# Tuning an antibody against a Sphingomonadales excisionase

The target is an excisionase from Sphingomonadales, possibly just one domain of the protein. The binding site spans a loop near its N-terminus, the short helix that follows, and a long helix toward the C-terminus. The binder is an antibody Fv.

Target sequence: MGTTSTIEPIALPPKMAFAAIGVGVTKGYELIAAGELETFKIGRATRITTSSIKALVARRLEAQSKDAA

Starting design: VH: QVQLVESGGGLVQPGGSLRLSCAASGLTISNDWMNWVRQAPGKGLEWVSVILRSGNTYYADSVKGRFTISRHNSKNTLYLEMNSLRPEDTAVYYCARIDIDTPGELQVWGQGTTVTVSS VL: DIQLTQSPSSLSASVGDRVTITCQASQDIFFFLNWYQQKPGKAPKLLIYDATRLQTGVPSRFSASGSGTDFTFTISSLQPEDIATYYCQHTGSLSSPRSTFGGGTKVEIK

All structures and shifts in binding described here come from computation, and none has been checked by experiment. Numbering is sequential along each chain. Binder residues are marked VH or VL, and unmarked residues belong to the target.

## The short helix and the long helix

Q: Step 1 is VL F30Y. The phenylalanine, in CDR-L1, rests on Ala19 and Ala20. What does adding a hydroxyl do?

A: Predicted affinity increases, and this becomes the current lead. Tyrosine keeps both contacts and hydrogen-bonds to the Ala19 backbone, probably anchoring the ring. Farther off, VH Asn56 gains contact with Lys66, and the VL Leu94 backbone bonds to Gln64.

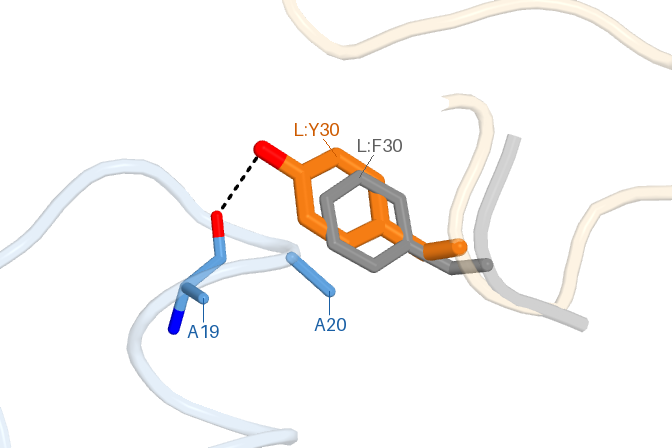
VL F30Y beside Ala19 and Ala20, with the old side chain gray, the new one orange and target residues blue. Throughout, dashed lines are the polar contacts of just the one model drawn; the text counts only contacts that most of the models share.

Q: Step 2 combines VH Y58M + VH D101S + VL F32R. VH Tyr58 touches Asp67, VH Asp101 lies against Lys54 and Ala58, and VL Phe32 meets Lys54. How does the trio fare?

A: It is predicted to bind far worse, with no reliable placement on the target. Removing a negative charge and adding a positive one near Lys54 may be costly, but the three effects cannot be separated.

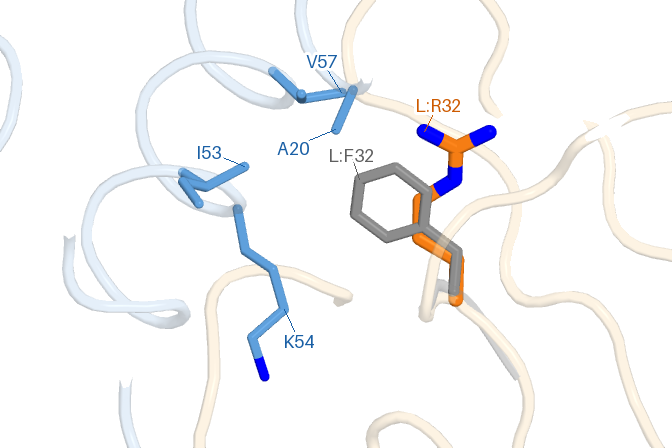
VL F32R laid onto the earlier pose, near Ala20, Ile53, Lys54 and Val57.

Q: Step 3 is VH R53G in CDR-H2. The arginine meets Glu62 through packing, a salt bridge and a backbone hydrogen bond. Can glycine stand in?

A: The variant is far less likely to bind, by the model, and its position becomes uncertain. Glycine cannot form the salt bridge, and its flexibility may also loosen the loop around Glu62.

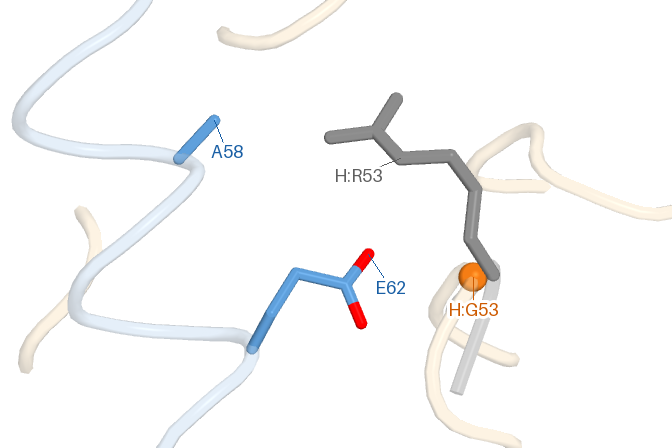
VH R53G laid onto the earlier pose, with Ala58 and Glu62.

Q: Step 4 tries VH L52I + VH Y58R + VL S96G. The original residues lean on Glu62, touch Asp67 and graze Leu61, respectively. What happens?

A: Predicted affinity holds about level, so the lead stays. VH Ile52 still meets Glu62, VL Gly96 still grazes Leu61, and VH Arg58 finds no lasting partner. The Asp67 contact seems dispensable.

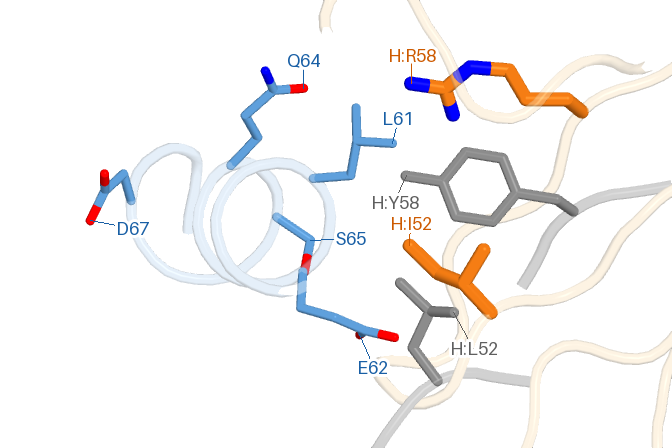
VH Y58R + VH L52I near Leu61, Glu62, Gln64 and Asp67.

## The light-chain loops

Q: Step 5 is VL F32Q alone, replacing the ring against Lys54 with an amide. What follows?

A: The change is computed to be highly unfavorable, and no dependable complex emerges. Lysine's long carbon stem and the nearby Ile53 and Val57 make this patch greasy, which probably suits a ring better than a polar group.

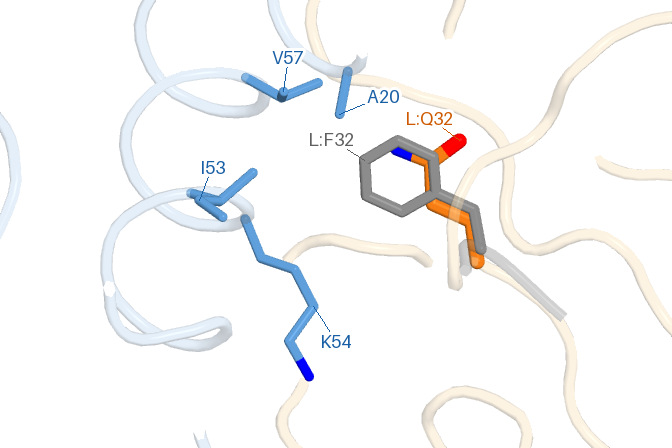
VL F32Q laid onto the earlier pose, among Ala20, Ile53, Lys54 and Val57.

Q: Step 6 is VL Y30I. The tyrosine covers Ala19 and Ala20 and bonds to the Ala19 backbone. How does a branched side chain compare?

A: It is predicted to bind worse. Isoleucine keeps only Ala20, and a new contact between VH Leu52 and Leu61 does not compensate. The tyrosine's reach and hydroxyl both appear useful.

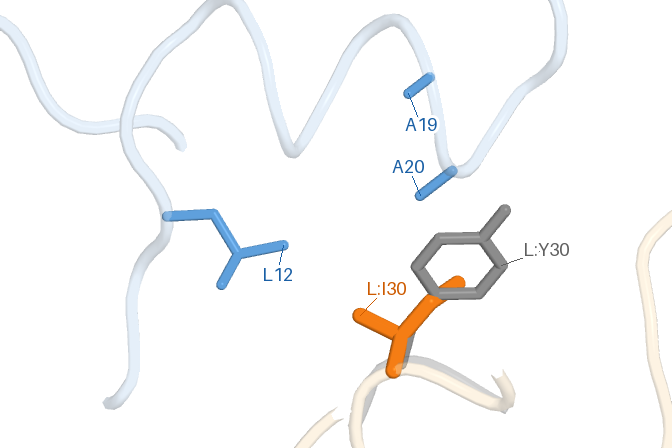
VL Y30I with Leu12, Ala19 and Ala20.

Q: Step 7 makes VL T91D + VL G92L + VL S99P in CDR-L3. None of the old residues touches the target consistently. Does changing them matter?

A: The design is more likely to bind, by the model, and takes over as the current lead. VL Leu92 now packs against Lys54 and Val57, while the other two still lack steady contacts. Filling that space is a plausible reason, though no variant tests the leucine alone.

Neighbors shift too. VL Tyr30 reaches Met16, VL Phe32 reaches Leu12, and VH Tyr58 hydrogen-bonds to Gln64, while VL Phe31 lets go of Thr50, Ile53 and Lys54.

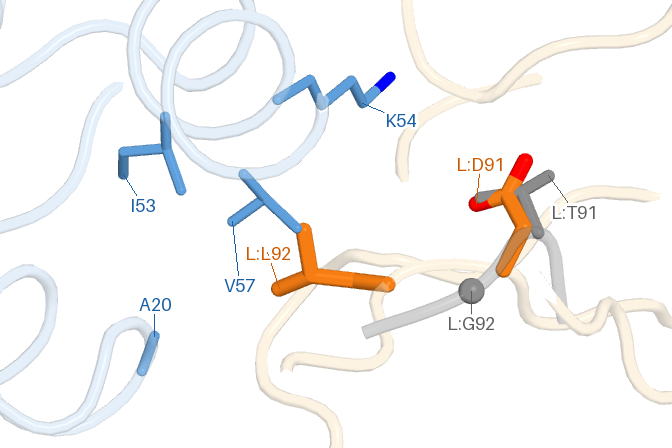
VL G92L + VL T91D near Ala20, Ile53, Lys54 and Val57, with the old binder laid onto the new pose.

## Along the long helix

Q: Step 8 is VH W33Y + VH R53K + VL L94V. VH Trp33 covers Ala58, Leu61 and Glu62. Both it and VH Arg53 bond to Glu62, and VL Leu94 touches Ile21 and Val57. How do three smaller relatives do?

A: Predicted affinity decreases sharply, leaving no trustworthy binding arrangement. Each swap keeps the chemical class but alters reach, so several contacts may weaken together. No single change can be blamed.

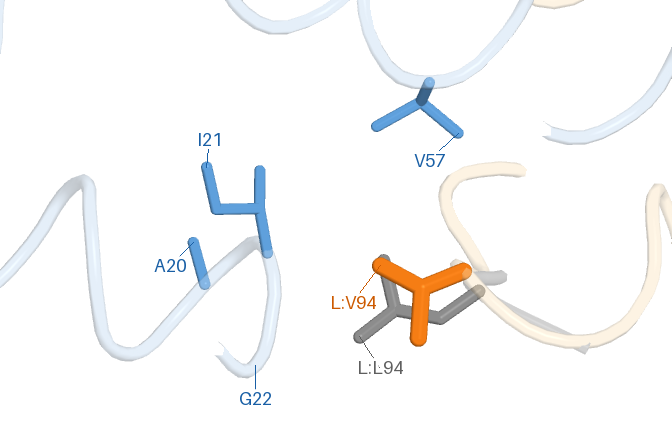
VL L94V beside Ala20, Ile21, Gly22 and Val57.

Q: Step 9 is VH Y58H. The tyrosine bonds to Gln64 and touches Asp67. What does histidine do here?

A: Predicted binding is essentially unchanged, and the lead stands. Histidine makes no persistent contact. Elsewhere, the VL Leu94 backbone bonds to Gln64 and VL Asp50 loses its hydrogen bond to Thr50. As in step 4, this edge position seems to contribute little.

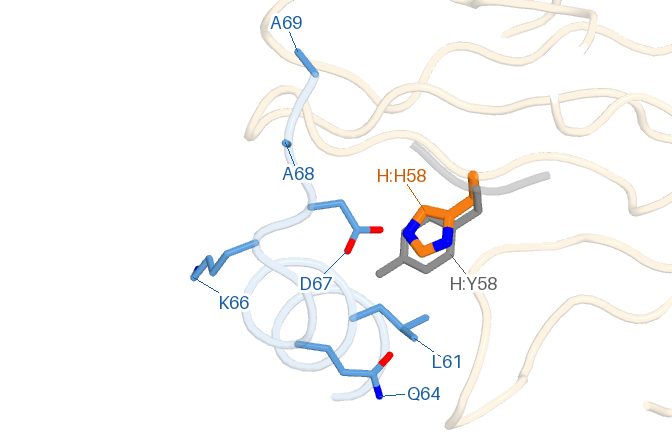
VH Y58H near Leu61, Gln64, Lys66 and Asp67.

Q: Step 10 is VH L52M, at the leucine that leans on Glu62. Does a longer, flexible chain make a difference?

A: The change is computed to be roughly neutral and is not kept. Methionine touches Leu61 as well as Glu62, but the added contact apparently brings little.

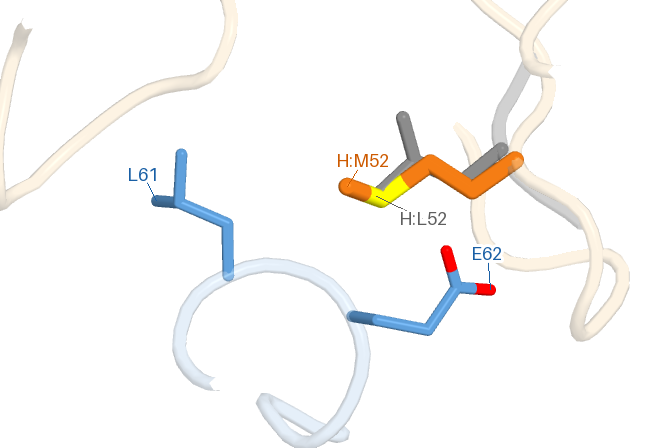
VH L52M against Leu61 and Glu62.

## Aromatic side chains at the interface

Q: Step 11 is VL F32W. The phenylalanine now sits among Leu12, Thr50, Ile53 and Lys54. What does a larger ring do?

A: Predicted affinity decreases. Tryptophan keeps those partners and adds Ala20, but VL Tyr30 loses Met16 and VL Asp50 loses its bond to Thr50. The extra bulk probably displaces its neighbors.

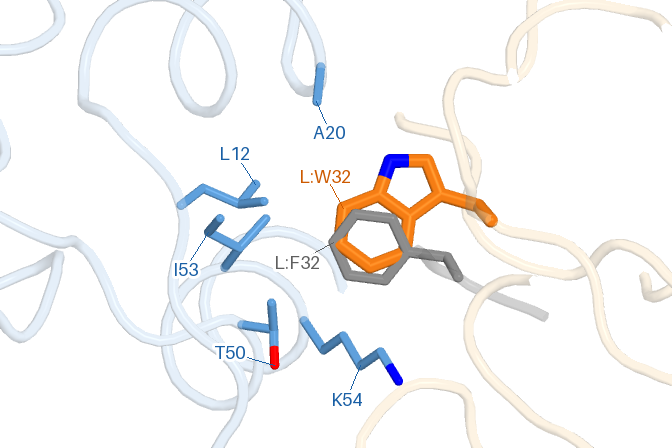
VL F32W among Leu12, Ala20, Thr50, Ile53 and Lys54.

Q: Step 12 is VH L52Y. How does a ring fare in place of the leucine against Glu62?

A: It is predicted to bind much worse. Tyrosine touches Leu61 and Glu62, just as methionine does, but VL Phe32 loses Ile53 and the bond from VL Asp50 to Thr50 disappears. A rigid ring may nudge the whole Fv where aliphatic chains can settle in.

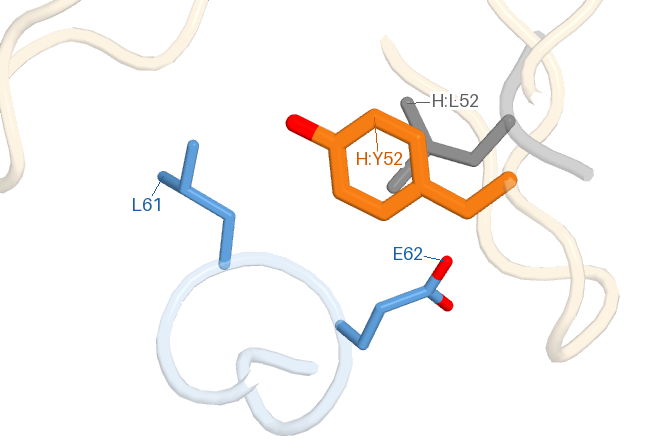
VH L52Y against Leu61 and Glu62.

## The N-terminal loop and the middle of the site

Q: Step 13 is VL R53L + VL L92Q + VL S95R. VL Arg53 bonds to the Glu8 backbone and rests on Ile10, VL Leu92 meets Lys54 and Val57, and VL Ser95 brushes Leu61 and Gln64. What is the result?

A: This set is computed to be strongly unfavorable, and the Fv cannot be placed with confidence. Leucine's side chain cannot bond to Glu8, and glutamine brings polarity to a greasy patch. Either could matter, as could the new arginine.

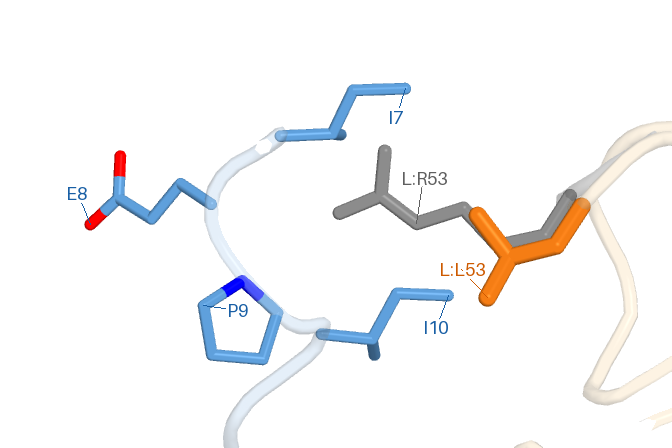
VL R53L laid onto the earlier pose, beside Ile7, Glu8, Pro9 and Ile10.

Q: Step 14 is VL F31L. Since step 7, this phenylalanine touches only Leu12. How does leucine compare?

A: It is predicted to bind better and becomes the current lead. Leucine also touches only Leu12, so the contacts do not explain the gain. A smaller side chain may simply fit the rearranged loop more easily.

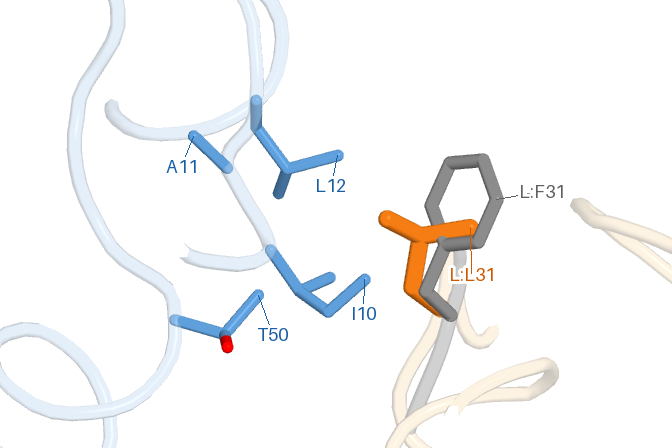
VL F31L near Ile10, Ala11, Leu12 and Thr50.

Q: Step 15 is VH I100V in CDR-H3, where isoleucine packs on Val57 and Ala58. What does trimming one carbon do?

A: Predicted affinity stays about the same, and isoleucine remains. Valine keeps Ala58 and trades Val57 for Lys54, which VH Asp101 also picks up. The exchange seems to balance out.

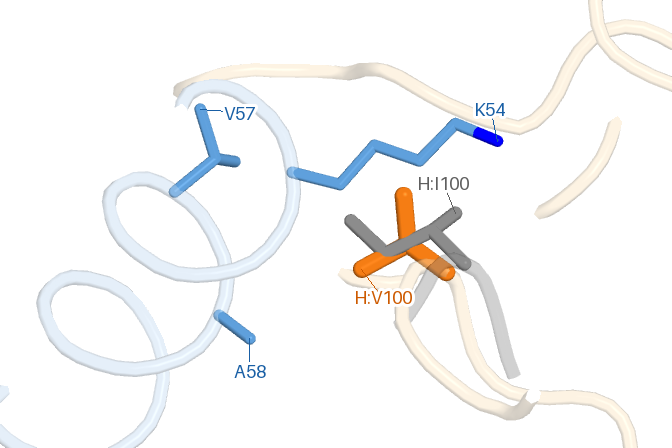
VH I100V with Lys54, Val57 and Ala58.

## What this target wants

The best design is the lead from step 14, carrying VL F30Y + F31L + T91D + G92L + S99P with VH unchanged. It is predicted to bind far better than the start, and its interface is modelled with confidence.

Final design: VH: QVQLVESGGGLVQPGGSLRLSCAASGLTISNDWMNWVRQAPGKGLEWVSVILRSGNTYYADSVKGRFTISRHNSKNTLYLEMNSLRPEDTAVYYCARIDIDTPGELQVWGQGTTVTVSS VL: DIQLTQSPSSLSASVGDRVTITCQASQDIYLFLNWYQQKPGKAPKLLIYDATRLQTGVPSRFSASGSGTDFTFTISSLQPEDIATYYCQHDLSLSSPRPTFGGGTKVEIK

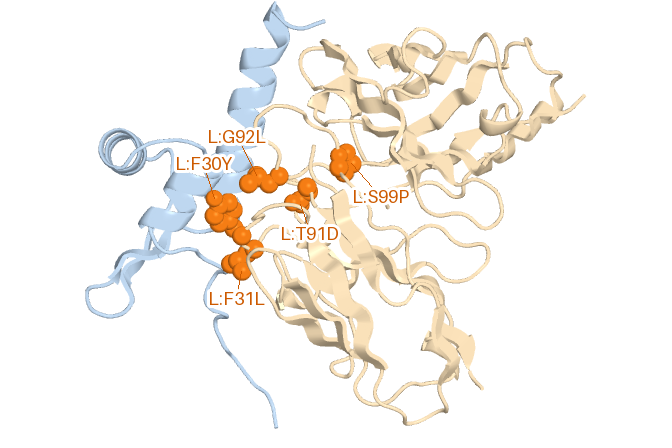
The final complex, with the target pale blue, the binder pale orange and side chains that differ from the start as orange spheres.

The predictions favor a hydrophobic center held by polar anchors. The patch around Leu12, Ile53, Lys54 and Val57 suits phenylalanine at VL 32 and leucine at VL 31. It also accommodates VL Leu92, introduced together with VL Asp91 and VL Pro99. Tyrosine is preferred at VL 30, over Ala19 and Ala20. VL Leu94, VL Pro97 and VH Ile100 extend the nonpolar cover across Ile21, Val57, Ala58 and Leu61.

At one end, Glu62 is held by VH Arg53, with hydrogen bonds from VH Trp33 and VH Ser54. At the other, VL Asp50 pairs with Lys54 and VL Arg53 bonds to the Glu8 backbone. Of these anchors, only VH Arg53 is tested alone.

VH 58 tolerates variety, VH 52 accepts aliphatic chains, and VH 100 accepts valine. The predictions disfavor glycine at VH 53, tyrosine at VH 52, isoleucine at VL 30, and polar or oversized residues at VL 32. An added contact appears to be worth little if it disturbs the rest of the fit.